# Mutational analysis of a minibinder against an HTH crp-type domain-containing protein

The target was an HTH crp-type domain-containing protein from Betaproteobacteria.

Target sequence: MGATSATSSNNQGHIPAGALIYSARVPGNGWRLREGVVRLDNMANDGLATFASLAIAGDILGCETLLFGCYTFRATALTQCRLTPWPEGAEAADSTSLLTSLAKAQQRAAELVALRGGQATDRVLGLIRLLADQAGRVVLPTRQDIADITDLRFETISRIVKQLERSEMIRSIRINGVHATRSFALGVAIP

Starting binder sequence: MDSAFKIYEVNHDFNTRILDKLKELAEKKGDKKLKKEIEARAEMNKDILEDMKKKEPEDGKIARKYASPDSPLAEFIKGLEEIAKKL

All structures and outcomes described here were predicted by computation, and none was tested experimentally.

## 1. Val10Ile

When Val10Ile was introduced into the binder, predicted binding stayed about the same. Val10, in the binder's first helix, lay against target Asn42 and Phe73. The larger isoleucine kept both and reached target Thr50, but binder Phe14 lost contact with target Phe68. The site apparently accommodated the extra carbon without net benefit, and the starting sequence remained the baseline.

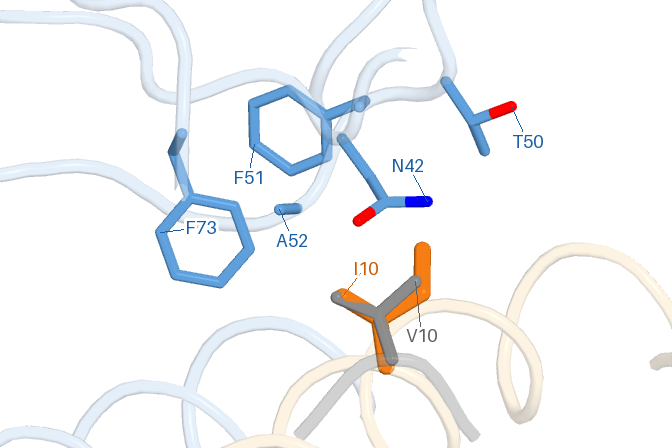
Val10Ile, with the old side chain in gray, the new one in orange, and target residues including Asn42, Thr50 and Phe73 in blue. These views use one predicted model apiece and draw its polar contacts as dashes; only those that persist from model to model count as bonds in the text.

## 2. Leu73Asn

In silico, Leu73Asn was expected to raise affinity for the target. Leu73, in the binder's fourth helix, had made a nonpolar contact with target Ala110, whereas asparagine formed a hydrogen bond to target Gln106. Side-chain amides can both donate and accept hydrogen bonds, so this pairing may explain the gain. The binder's first helix also adjusted, with Asn11 meeting target Ala109 and Leu19 meeting target Leu102. This design became the baseline.

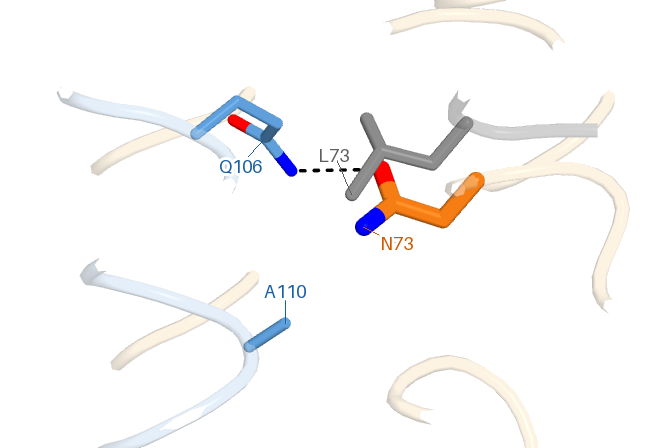
Leu73Asn with target Gln106 and Ala110.

## 3. Leu22Ile

With Leu22Ile in place, the binder was predicted to bind about as well as the baseline. Leu22, in the binder's first helix, touched a hydrophobic patch of target Leu67, Leu98 and Leu99. Isoleucine, which branches closer to the backbone, retained only Leu99. New contacts elsewhere, including one between binder Ile38 and target Leu99, may have compensated. The mutation was not adopted from this design.

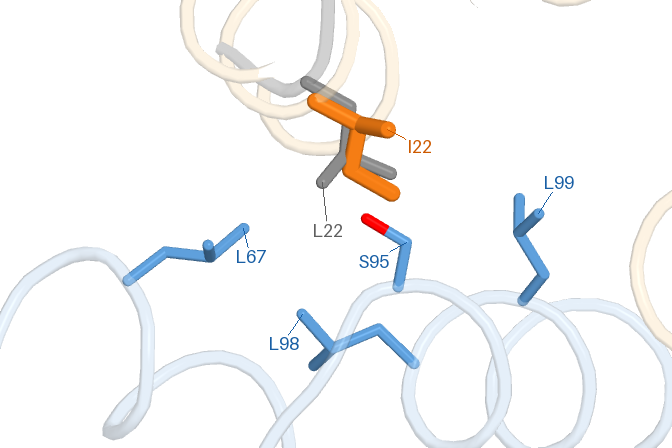
Leu22Ile with target Leu67, Ser95, Leu98 and Leu99.

## 4. Asp59Val

The Asp59Val form of the binder was modelled to grip the target far less tightly. Asp59, in a binder loop, had no consistent target contact, while valine reached target Val113. Binder Ile18, Arg64 and Glu81 parted from target Glu64, Gly117 and Ala103, respectively. These changes did not readily explain so large a decline, although a β-branched hydrophobic residue may have suited the loop poorly. The baseline was kept.

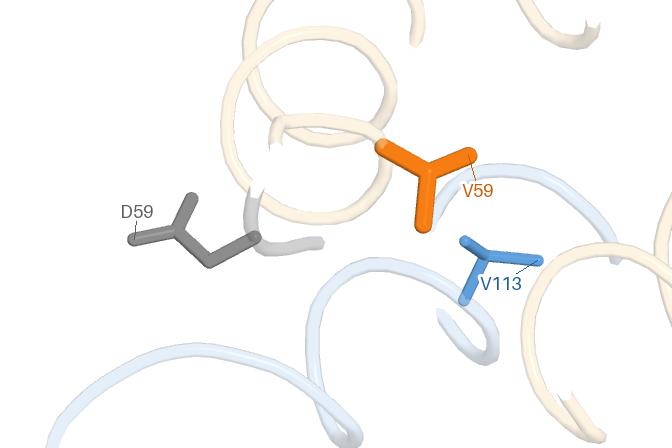
Asp59Val with target Val113, the old binder superimposed on the new pose.

## 5. Leu22Ile/Ile77Ala

When Leu22Ile/Ile77Ala was introduced, predicted binding weakened. Binder Ile22 again touched only target Leu99. Ile77, in the binder's fourth helix, had spanned target Ala103, Gln106 and Gln107, but alanine merely grazed Ala103. Because Leu22Ile alone had been neutral, the shortened side chain at position 77 was the likelier cause. The pair was discarded.

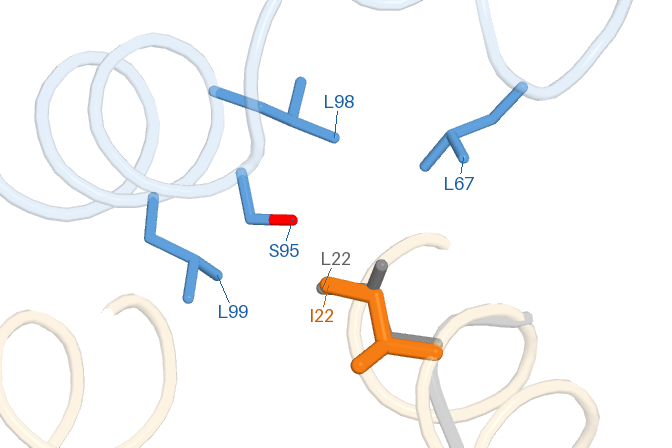
The Leu22Ile mutation of this pair, with target Leu67, Leu98 and Leu99.

## 6. Ile77Ala

On its own, Ile77Ala lowered the computed affinity. The alanine methyl group still met target Ala103 but did not reach Gln106 or Gln107. This design isolated the mutation and suggested that the bulk of isoleucine was needed to cover adjacent turns of the target helix. Ile77 was retained in the binder.

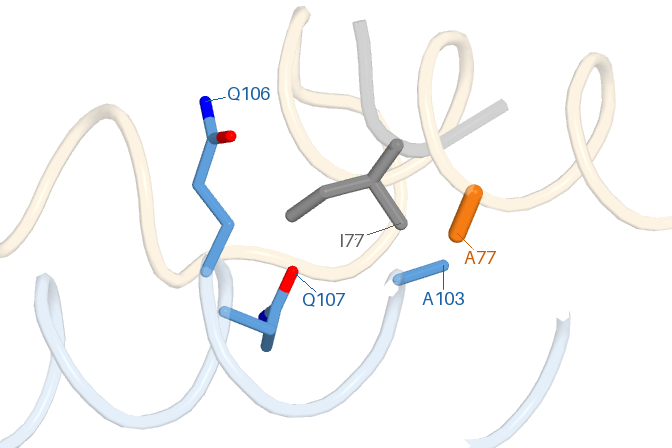
Ile77Ala with target Ala103, Gln106 and Gln107.

## 7. Val10Ile/Ile77Ala

With Val10Ile/Ile77Ala in place, the binder was expected to bind less well. Binder Ile10 again added target Thr50 to its contacts, and binder Ala77 was again confined to target Ala103. Extra contact from the first helix evidently did not offset the loss on the fourth, and the baseline stood.

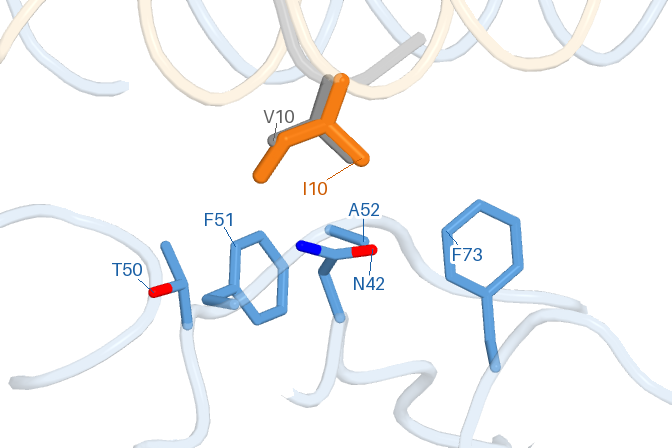
The Val10Ile mutation of this pair, with target Asn42, Thr50 and Phe73.

## 8. Arg17Met/Ala63Met

The Arg17Met/Ala63Met form was predicted to hold the target less tightly. In the binder's first helix, Met17 preserved the arginine's contact with target Phe68 but lost its hydrogen bond to target Thr72. In the third helix, Met63 rested against target Val113, which alanine had only brushed. Either the loss of a charged, polar group or the added bulk could have been responsible, as neither mutation was examined alone. Both were set aside.

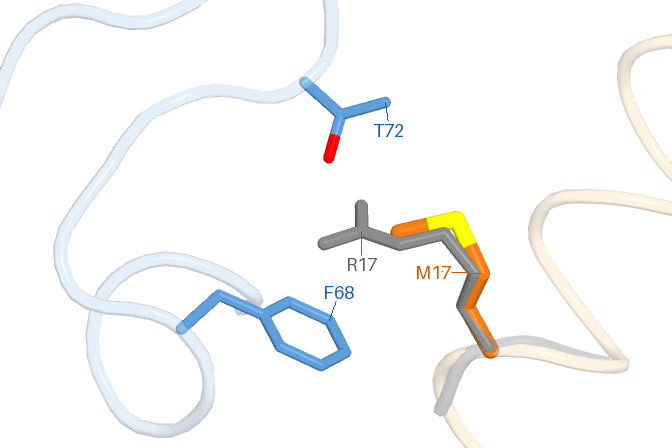
Arg17Met with target Phe68 and Thr72.

## 9. Asn15Leu

Introducing Asn15Leu weakened the modelled binding. Asn15, in the binder's first helix, was hydrogen-bonded to target Gln106. Leucine, similar in size but nonpolar, touched the glutamine without bonding to it, and binder Ile77 lost contact with the same residue. As at binder position 73, an amide partner for Gln106 appeared preferable to leucine. The baseline was unchanged.

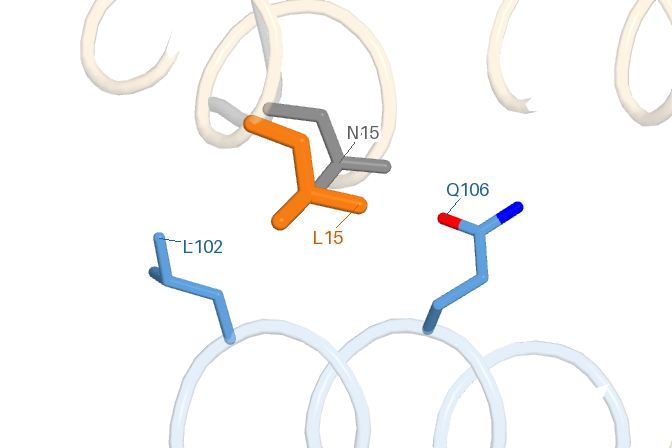
Asn15Leu with target Leu102 and Gln106.

## 10. Phe14Leu/Asp59Val

In silico, Phe14Leu/Asp59Val was expected to lower affinity. Phe14, in the binder's first helix, sat among target Glu64, Thr72, Phe73 and Leu102, and the smaller leucine no longer reached Leu102. Binder Val59 again met target Val113. Since Asp59Val alone had been strongly unfavorable, the decline could not be assigned to removal of the aromatic ring. Neither mutation was carried forward.

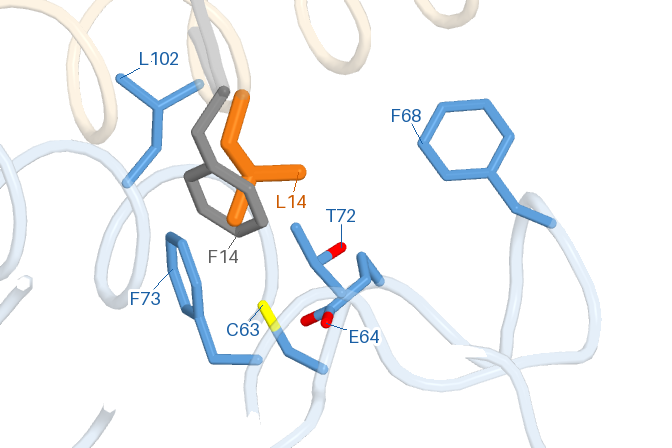
Phe14Leu with target residues including Glu64, Thr72, Phe73 and Leu102.

## 11. Arg17Val/Ile77Thr

With Arg17Val/Ile77Thr in place, predicted binding was poorer. Binder Val17 touched target Leu67 instead of Phe68 and Thr72, while the smaller, more polar Thr77 kept only target Ala103. The binder also shifted on the target: its Ile7 left target Phe51, Val113 and Arg116, and its Asp2 formed a salt bridge with Arg116. Shortening side chains on separate helices may have loosened the original pose, but their contributions could not be separated. The design was not kept.

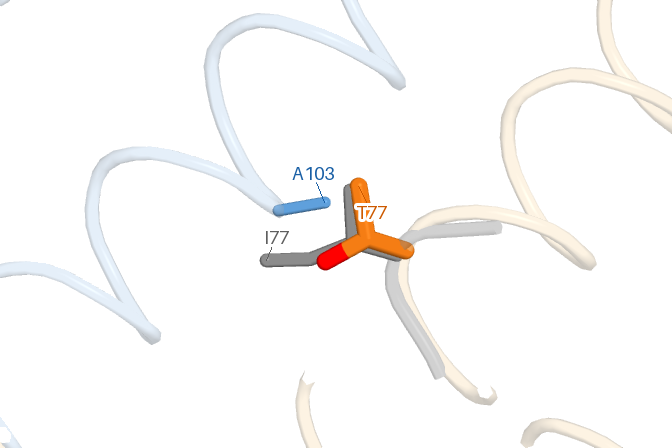
Ile77Thr with target Ala103, the old binder superimposed on the new pose.

## 12. Ile7Val/Leu22Pro

The Ile7Val/Leu22Pro form was computed to grip the target about as tightly as the baseline. Both mutations lay in the binder's first helix. Val7 maintained contact with target Phe51, Val113 and Arg116 and added Ala52, whereas Pro22 retained only Leu99 of the target's leucine patch. Proline usually disturbs a helix, so any cost may have been balanced by gains such as a hydrogen bond from binder Asn11 to target Gln106. The baseline was not replaced.

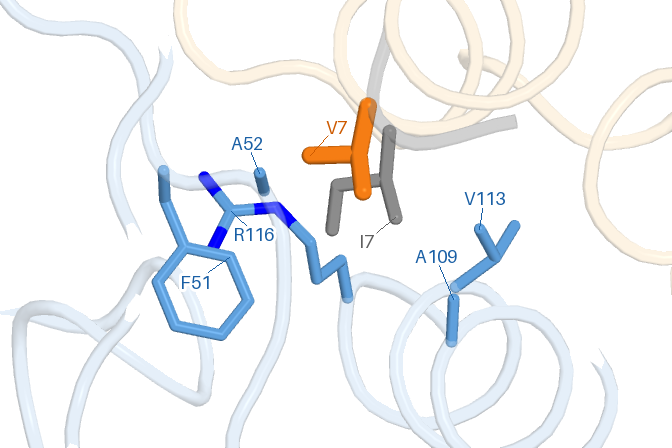
Ile7Val with target residues including Phe51, Ala52, Val113 and Arg116.

## 13. Ile77Leu

When Ile77Leu was introduced, binding was predicted to weaken. Binder Leu77 stayed against target Gln106 and Gln107 but lost Ala103, and binder Ile18 separated from target Glu64 and Leu67. Leucine and isoleucine are isomers, which suggested that shape mattered here as well as hydrophobic bulk. The baseline kept its isoleucine.

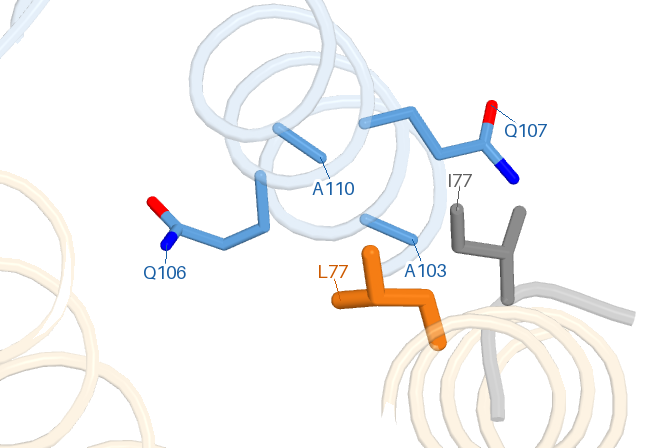
Ile77Leu with target Ala103, Gln106, Gln107 and Ala110.

## 14. Ala67Leu

Ala67Leu reduced the computed affinity for the target. Ala67, in the binder's third helix, faced target Ala110, and leucine extended this contact to Glu111 and Ala114, while binder Glu81 lost target Ala103. The larger side chain may have crowded closely spaced helices or placed nonpolar surface beside a carboxylate, though the contacts alone did not establish a cause. The mutation was discarded.

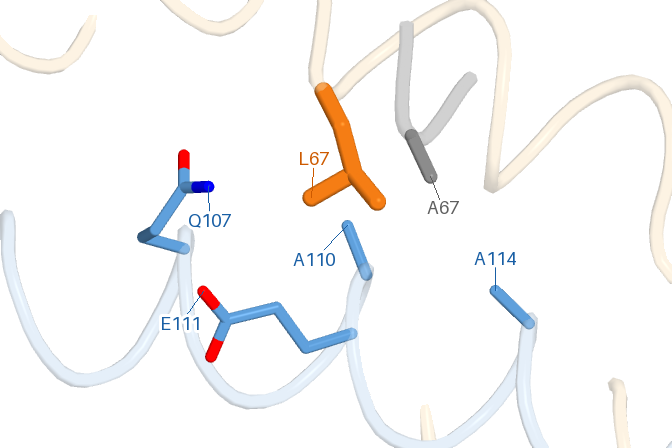
Ala67Leu with target Gln107, Ala110, Glu111 and Ala114.

## 15. Leu22Ile/Asn45Phe

With Leu22Ile/Asn45Phe in place, the binder was predicted to bind the target better. Asn45, in the binder's second helix, had made no persistent target contact, but phenylalanine reached target Gln106, where its ring may have covered the glutamine without competing for hydrogen bonds. Binder Ile22 touched target Leu98 and Leu99 but gave up Leu67, and binder Arg17 lost its hydrogen bond to target Thr72. The neutral result for Leu22Ile alone pointed to Phe45 as the likelier source of the gain, although a joint effect remained possible. Both mutations were carried forward.

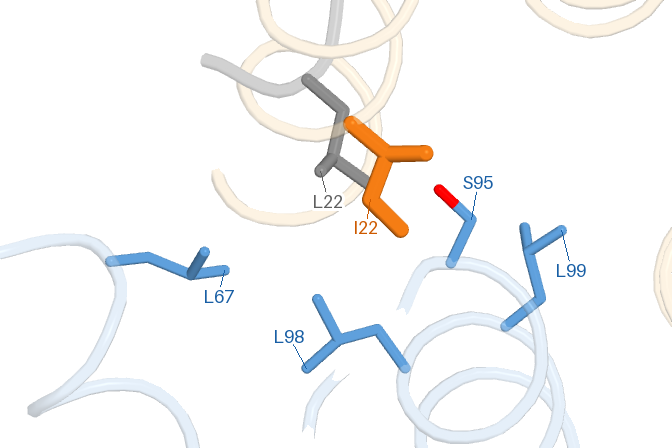
The Leu22Ile mutation of this pair, with target Leu67, Ser95, Leu98 and Leu99.

## The final design and the target's preferences

The best design overall was Leu22Ile/Asn45Phe/Leu73Asn. It was predicted to bind far better than the starting sequence, and its interface was modelled with confidence.

Final binder sequence: MDSAFKIYEVNHDFNTRILDKIKELAEKKGDKKLKKEIEARAEMFKDILEDMKKKEPEDGKIARKYASPDSPNAEFIKGLEEIAKKL

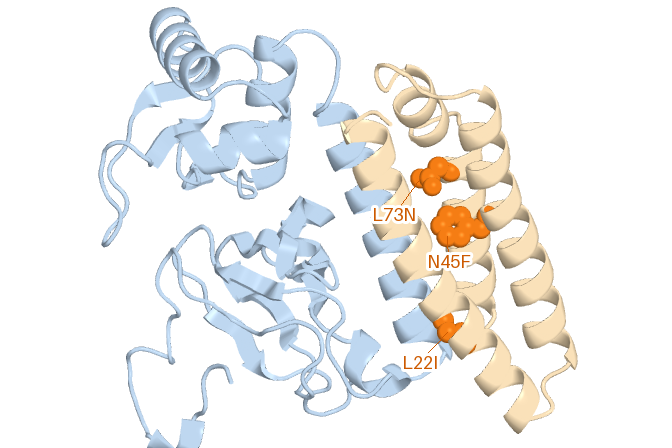
The final complex, with the target in pale blue, the binder in pale orange and the side chains changed by Leu22Ile/Asn45Phe/Leu73Asn as orange spheres.

The predictions favored a binder that surrounded target Gln106, with hydrogen-bonding amides at binder positions 15 and 73, isoleucine at 77 and, probably, an aromatic ring at 45. Largely nonpolar side chains carried much of the remaining interface. Binder Ile7 lay against target Phe51 and Val113, binder Phe14 against target Phe73, and binder Ile18, Ile22 and Leu80 along the target surface formed by Leu67, Leu98, Leu99 and Leu102. Binder positions 10 and 22 tolerated other nonpolar residues, as did position 7 within a paired mutation.

The predictions disfavored shortening or reshaping binder Ile77, placing leucine at 15 or 67 and, most strongly, placing valine at loop position 59. Both designs that replaced binder Arg17 also fared worse, although each carried another mutation and its hydrogen bond to target Thr72 appeared dispensable. Added contact did not reliably improve modelled binding, which seemed to depend more on matching the shape and polarity of the target helix around Gln106.